Designing a minibinder for a Myxococcia response regulator

A loop proline, followed by a leucine, an isoleucine and a tyrosine, is the landmark of this site on a response regulator from Myxococcia. A neighboring helix supplies much of the remaining surface. Every structure here is computed, and every verdict on binding is inferred from those structures, with nothing measured.

The target, possibly one domain of the full protein: MPTTSDSSCSVLVVEDAVSAGSTLARLLREDGYEVEVVLDGEAAMHRLARAPTPDVLVTDYRLPRADGLEVATFGRRLHPDLGVVMVTSYPEVIARIAPRADVPTVMLSKPLIYAELTRVLEAMSARLLAPA

The starting binder, 88 residues long: MSEEEELKKLVKELVEALKEVAEEIKKEPDEIPAGKAIAEKLKVIFRGGKPPEAIIILPNKVIMITEEGIVIEFDLKKAEVTKIEKKQ

The predicted pose of the binder on its target:
Amino acid sequence: MPTTSDSSCSVLVVEDAVSAGSTLARLLREDGYEVEVVLDGEAAMHRLARAPTPDVLVTDYRLPRADGLEVATFGRRLHPDLGVVMVTSYPEVIARIAPRADVPTVMLSKPLIYAELTRVLEAMSARLLAPA
Amino acid sequence: MSEEEELKKLVKELVEALKEVAEEIKKEPDEIPAGKAIAEKLKVIFRGGKPPEAIIILPNKVIMITEEGIVIEFDLKKAEVTKIEKKQ
């Protein structure tokens, strides 16, 4: 069970660089998020298909075997309310090809500015806790 | 050049670059505009070389991760590296 008294925001981080993923997970856990890390898109999709469902997916766009858009699309098909944060060196390019529907995906640039990520996660978490 | 010497050179280059930007961000109180200034400086510095595998910019520090999995933390207030470790 999470350490909070209410439902906590759970985050699935998809990052093929082990030290980068573990570092980001440590930072997010220090800020009160429940975090799991997987190393590629296939692992991410397997995890998204299992309960309990993560509240937010934080993924790099470029991943081995399945890119972040494929993972996000898969996750949203199973869980329409899944929050998606996509981190990329080319956010403007990805933004032109990624939003194919009314799926709320937030694009953040590399190098990752941690305050931007936490601001987005706070907004997504607030939507999860909203009455209606 | 040995891996240790390559790391020392990288750290020295990062320290020099981040000291310049640390002075400039003192004039920028907001976390996100300050982080963007740091990001832009780092993009210029790494354009011609081998960039770190990942960079995470926090309000008070910059964390850089090499392809070899070495984690380098630079304290922006002290303008110095405060941590180097390998997590793999």

The binder's first strand pairs with the backbone of target Leu112 and Tyr114. Its second helix lies over target Pro111 and Ile113, while its second and third strands face the target helix running from Ser19 to Leu27. Each mutant is made from and compared with the best design so far, called the reference.

1. Should Gly35Asp/Lys36Ala/Glu53Asp bind worse than the reference? Binder Gly35 grazes target Ile113, Lys36 rests on it and forms a salt bridge with target Glu116, and Glu53 meets target Ala17 near Glu15. Yes, it is predicted to bind worse. Asp35 settles against Ile113, but the salt bridge and the contacts of binder Ile32 disappear. A carboxylate against a hydrophobic side chain may be costly, though no substitution is tested alone.

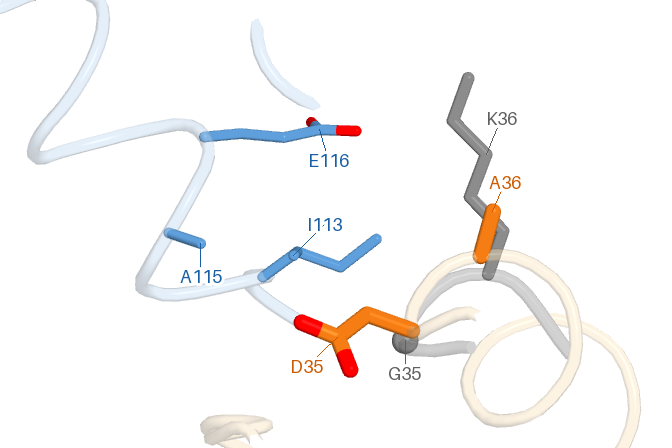
Lys36Ala and Gly35Asp near target Ile113, Ala115 and Glu116, with old side chains gray, new ones orange and target residues blue. Throughout, dashed lines are the polar contacts of just the one model drawn; the discussion ignores those that don't recur across predictions.

2. Is Ile57Met/Lys87Met a gain or a loss? Binder Ile57 pairs with the target backbone and leans on target Ile113, while Lys87 skims target Ser19, Ser22 and Thr23. A large loss, by prediction. Met57 keeps the pairing and adds target Pro111, and Met87 lies against Ser19 and Ser22, so the new contacts do not explain it. Possibly the β-branched isoleucine holds the strand in shape better.

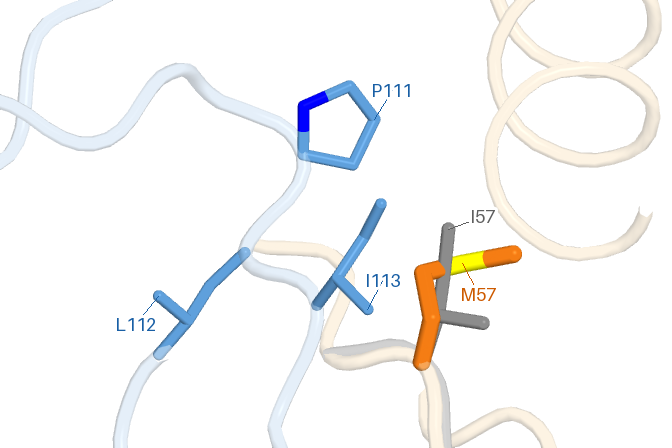
Ile57Met beside target Pro111, Leu112 and Ile113.

3. What does Ile32Lys/Lys36Ile do to affinity? Binder Ile32 sits against target Ala115, Glu116 and Arg119, and Lys36 against target Ile113 and Glu116. It leaves predicted affinity about unchanged. Lys32 finds no lasting partner, and Ile36 only brushes the target, with no salt bridge. These contacts therefore seem dispensable, and the reference stays.

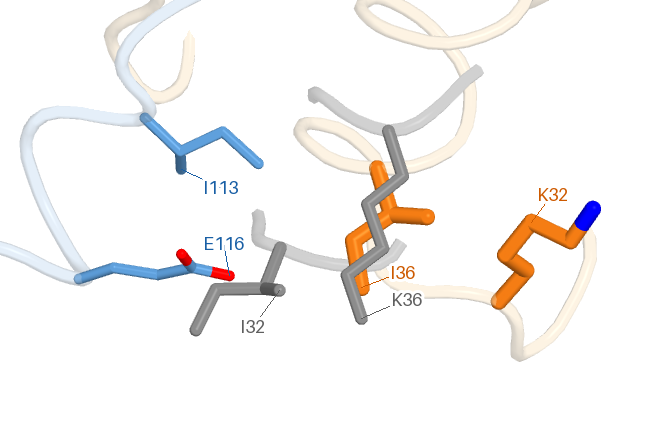
Ile32Lys and Lys36Ile near target Ile113 and Glu116, with the old binder laid onto the new pose.

4. Would Ile32Val/Lys87Ile weaken binding? It shortens the binder residue on target Ala115, Glu116 and Arg119 and replaces the lysine skimming target Ser19. No, it is expected to bind about as well as the reference. Val32 loses touch with the target, while Ile87 meets Ser19 and makes a backbone hydrogen bond to it. The changes may be minor or may cancel.

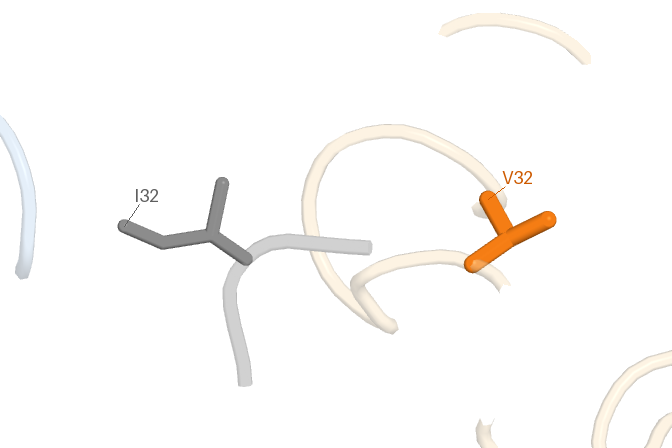
Ile32Val, with the old binder laid onto the new pose and no target residue near enough to draw.

5. Does Lys43Val/Ile56Tyr/Ile57Trp help or hurt? Binder Lys43 touches target Pro111, Ile56 nestles among target Leu24, Leu27 and Tyr114, and Ile57 covers target Ile113. It hurts greatly in the prediction. Val43 leaves the proline, Trp57 keeps the strand pairing, and Tyr56 gives up Tyr114 while spreading along the target helix and hydrogen bonding to the backbone of Ala20. The rings may be too bulky for a comfortable fit.

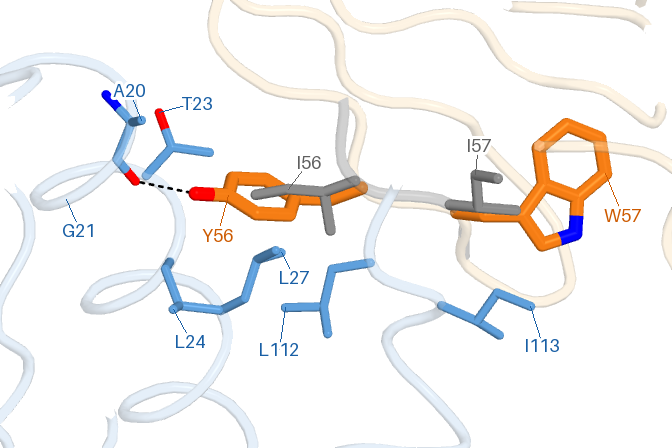
Ile56Tyr and Ile57Trp among target residues including Ala20, Leu24, Leu27 and Ile113.

6. How does Glu31Met/Leu58Lys change affinity? Binder Glu31 just reaches target Ala115, and Leu58 lies on target Leu27 and Tyr114. Computed affinity falls sharply. Lys58 only grazes those two residues and the target's Asp31, and the binder shifts, bringing its Glu53 into a salt bridge with target Lys110. A charge on this hydrophobic patch is the likelier cause.

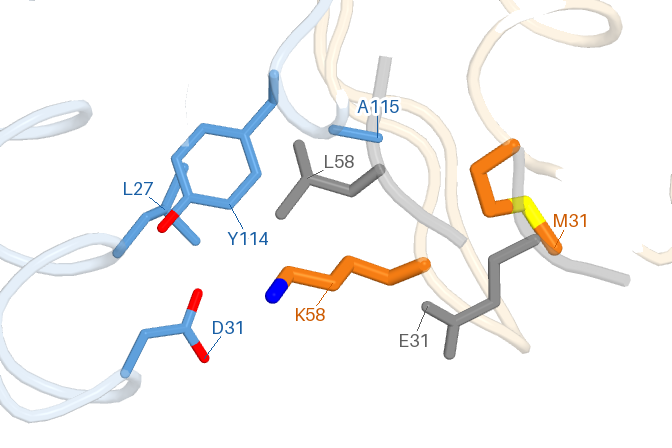
Leu58Lys and Glu31Met near target Leu27, Asp31, Tyr114 and Ala115, with the old binder laid onto the new pose.

7. Should Lys36Leu/Ile56Thr/Ile57Leu bind worse than the reference? Binder Lys36 and Ile57 share target Ile113, and Ile56 contacts target Leu24, Leu27 and Tyr114. Yes, it is predicted to be far worse. The binder cannot be placed reliably, so no new contacts can be read. A smaller, polar residue at 56 and the loss of β-branching at 57 could both contribute.

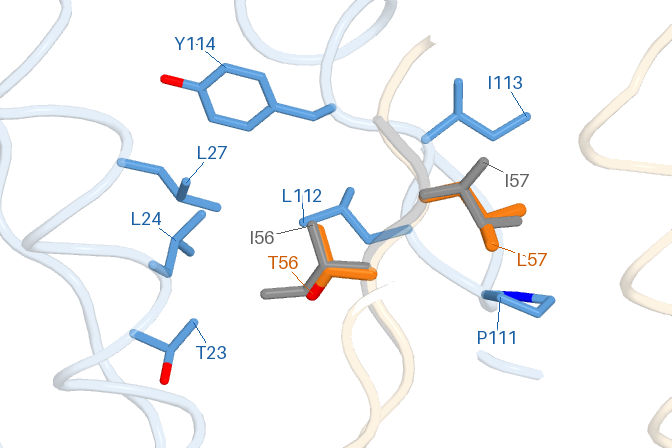
Ile57Leu and Ile56Thr with target residues including Leu24, Leu27, Ile113 and Tyr114.

8. Is Gly35Thr/Ile55Arg/Leu58Phe a gain or a loss? Binder Gly35 is close to target Ile113, Ile55 rests on target Pro111 and pairs with Leu112, and Leu58 covers target Leu27 and Tyr114. A large predicted loss. No trustworthy arrangement of the complex emerges. One guess is that a long, charged arginine suits the nonpolar proline ring poorly.

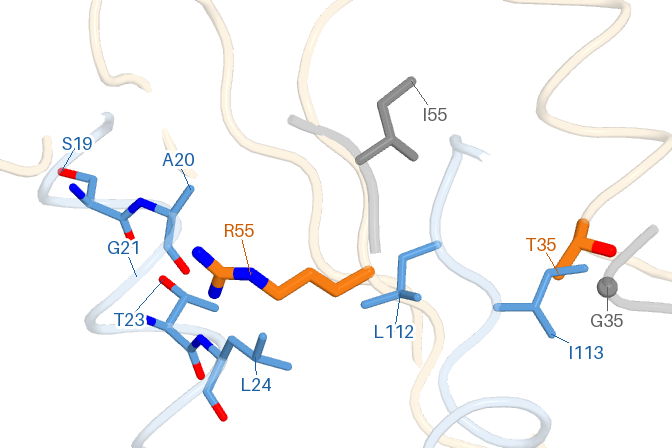
Ile55Arg and Gly35Thr near target residues including Ala20, Leu112 and Ile113, with the mutant laid onto the earlier design's pose.

9. What does Gly35Ser/Ile63Gln do to affinity? Binder Gly35 grazes target Ile113, and Ile63 lies across target Thr23 and Leu27. It lowers modelled affinity greatly. Ser35 meets Ile113, but Gln63 hardly engages the helix, and binder Ile56 loses target Tyr114. A polar amide probably loosens the hydrophobic cluster around Leu27.

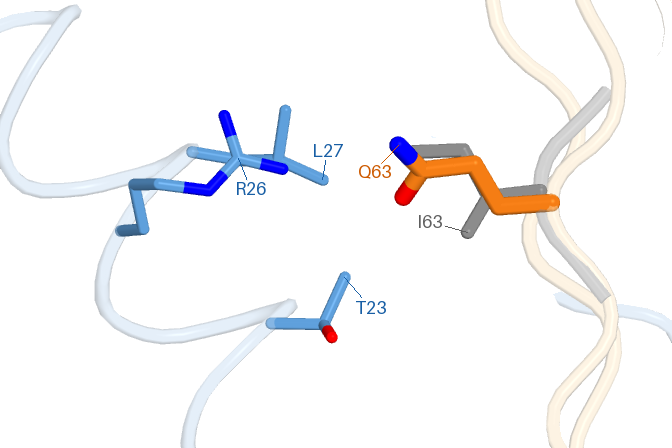
Ile63Gln facing target Thr23, Arg26 and Leu27.

10. Would Ile32Pro/Gln88Met fall below the reference? Binder Ile32 touches target Ala115, Glu116 and Arg119, whereas Gln88 has no regular partner. No, predicted binding is about the same. Pro32 lets go of the target, binder Lys36 loses its salt bridge, and Met88 brushes target Val18 and Ser19. Position 32 again appears tolerant.

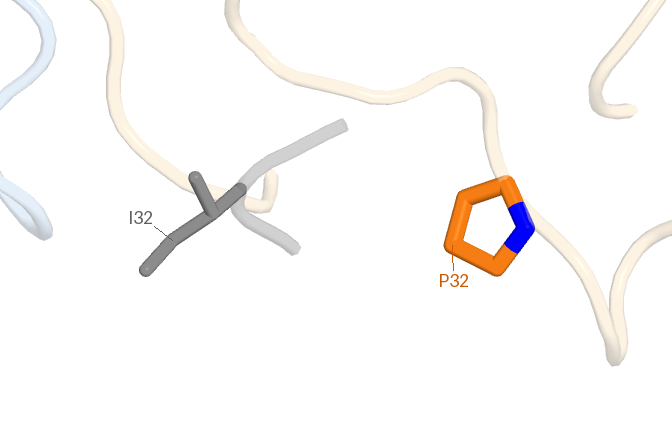
Ile32Pro, with the old binder laid onto the new pose and no target residue within drawing range.

11. Does Lys36Thr/Ala39Leu help or hurt? Binder Lys36 contacts target Ile113 and Glu116, and Ala39 sits on target Pro111. It is predicted to hurt badly. Leu39 still meets the proline, but binder Thr36 and Ile32 lose their contacts. Since similar losses are tolerated in mutant 3, suspicion falls on leucine, which may wedge the binder helix away.

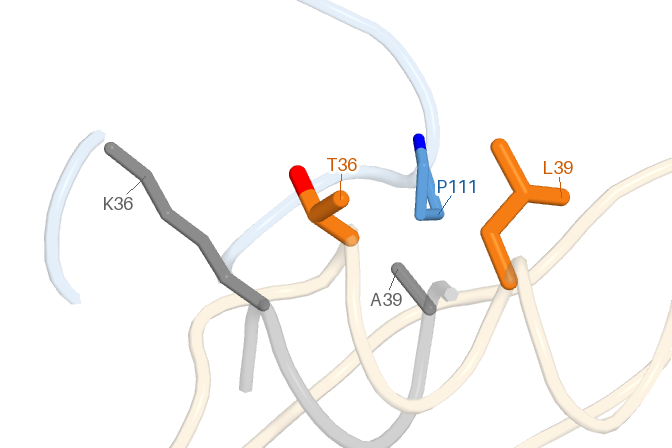
Ala39Leu and Lys36Thr with target Pro111, the old binder laid onto the new pose.

12. How does Ala39Gly/Ile56Thr change affinity? The binder's alanine rests on target Pro111, and its isoleucine on target Leu24, Leu27 and Tyr114. Expected affinity drops steeply. Gly39 scarcely reaches Pro111, binder Lys43 loses it, and Thr56 only skims target Leu112. Both substitutions remove nonpolar surface, a plausible cause, though their shares are unknown.

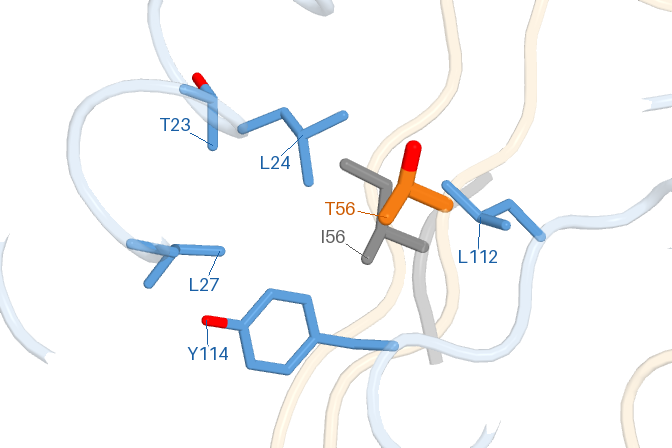
Ile56Thr with target Thr23, Leu24, Leu27, Leu112 and Tyr114.

13. Should Glu31Phe/Lys36Phe/Ala39Asp bind worse than the reference? Binder Glu31 brushes target Ala115, Lys36 meets target Ile113 and Glu116, and Ala39 touches target Pro111. Yes, far worse by prediction. Neither phenylalanine finds a stable contact, and binder Ile32 detaches. Asp39 stays against the proline, where its charge may be partly shielded from water without compensation.

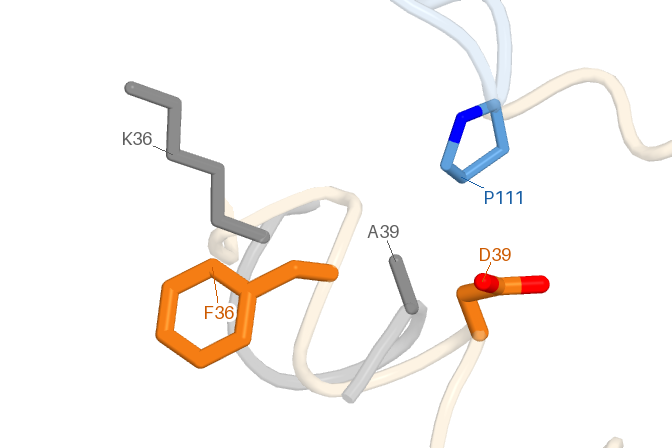
Lys36Phe and Ala39Asp with target Pro111, the old binder laid onto the new pose.

14. Is Ala37Ile/Ile65Asn/Lys87Tyr a gain or a loss? Binder Ala37 has no lasting target contact, Ile65 lies on target Ser19, Ala20 and Thr23, and Lys87 skims the same helix. A predicted gain, and all three substitutions enter the new reference. Asn65 keeps Ala20 and hydrogen bonds to Thr23 and the Ser19 backbone, while Tyr87 covers target Val18, Ser19 and Ser22. Binder Lys36 loses its salt bridge. An amide plausibly suits this polar end of the helix, but the credit cannot be assigned to one change.

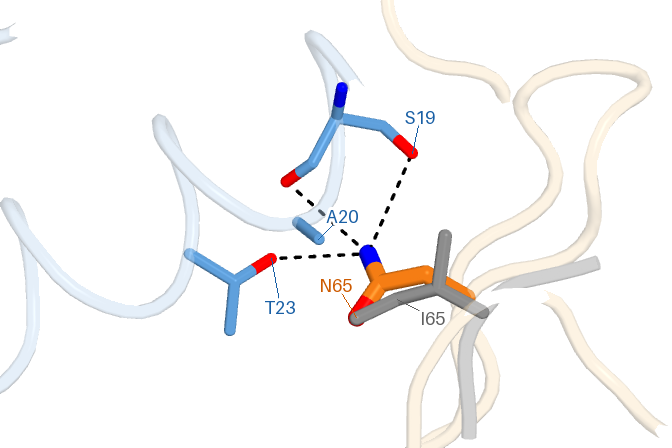
Ile65Asn beside target Ser19, Ala20 and Thr23.

15. What does Lys43Asp/Ile63Arg do to affinity? Binder Lys43 leans on target Pro111, and Ile63 on target Thr23 and Leu27. It lowers predicted affinity. Asp43 leaves the proline, and Arg63 hydrogen bonds to Thr23 but sits near the similarly positive target Arg26. Binder Ile56 also loses target Leu27 and Tyr114. Repulsion and lost hydrophobic contact may both count.

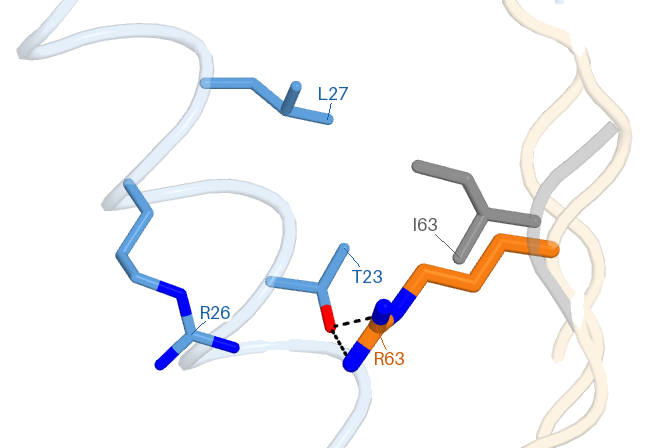
Ile63Arg facing target Thr23, Arg26 and Leu27.

16. Would Ile45Ala/Tyr87Pro weaken binding? Binder Ile45 has no regular target partner, while Tyr87 covers target Val18, Ser19 and Ser22. No, it is predicted to bind better, and it becomes the reference. Neither new residue holds a target contact, but binder Asn65 adds a hydrogen bond to Ser19. The effect may be indirect, through the binder's shape or seating.

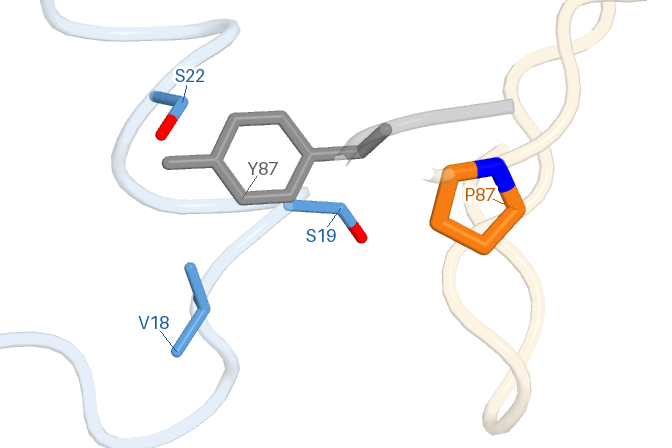
Tyr87Pro near target Val18, Ser19 and Ser22.

17. Does Lys43Asp/Asn65Gln help or hurt? Binder Lys43 touches target Pro111, and Asn65 hydrogen bonds to target Ser19 and Thr23. It hurts greatly in the prediction. Asp43 leaves the proline, and Gln65 bonds to the backbone of target Ser19 and Ala20 but misses the serine and threonine side chains, perhaps being too long. Binder Ile56 loses target Leu27 and Tyr114 in both mutants carrying Asp43, so the aspartate may share the blame.

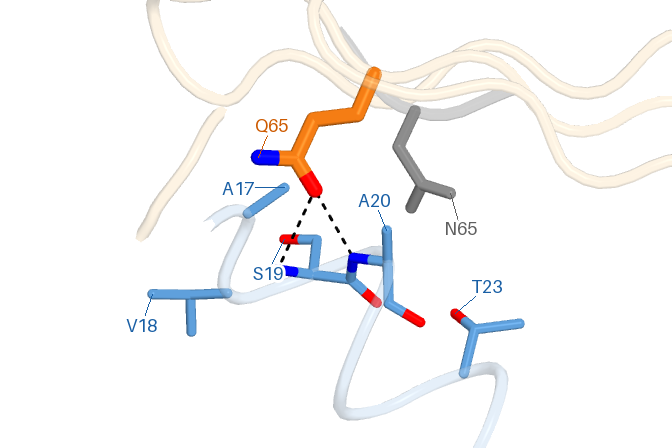
Asn65Gln with target Ala17, Val18, Ser19, Ala20 and Thr23.

The best design is mutant 16, which differs from the start by Ala37Ile/Ile45Ala/Ile65Asn/Lys87Pro. It is predicted to bind far better than the starting binder, and its interface is modelled with confidence.

Its sequence: MSEEEELKKLVKELVEALKEVAEEIKKEPDEIPAGKIIAEKLKVAFRGGKPPEAIIILPNKVIMNTEEGIVIEFDLKKAEVTKIEKPQ

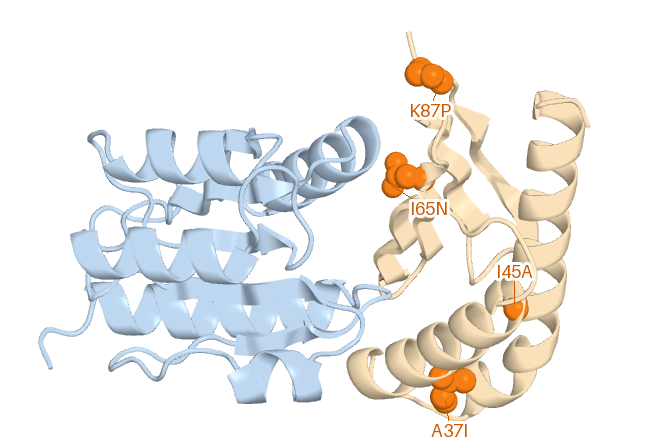
The whole final complex, with the target pale blue, the binder pale orange and the side chains that differ from the start as orange spheres.

For this target, the predictions favor a binder strand that pairs with the backbone of target Leu112 and Tyr114 and carries medium-sized aliphatic side chains. Binder Ile55 and Ile57 cover target Pro111 and Ile113, while binder Ile56, Leu58 and Ile63 cluster around target Leu27. Every mutant that alters one of these five fares worse, whether the replacement is polar, charged, aromatic or another nonpolar chain, though each carries other substitutions too.

Over target Pro111, the predictions favor a small alanine at binder position 39 and a long lysine at 43, and argue against aspartate at either. Opposite target Ser19 and Thr23, the best designs have asparagine at 65, a short side chain that hydrogen bonds to both. Near target Arg26, they keep the salt bridge from binder Glu73 and avoid a positive charge at 63. Binder positions 32 and 87 appear to allow variety, and the salt bridge from binder Lys36 seems optional.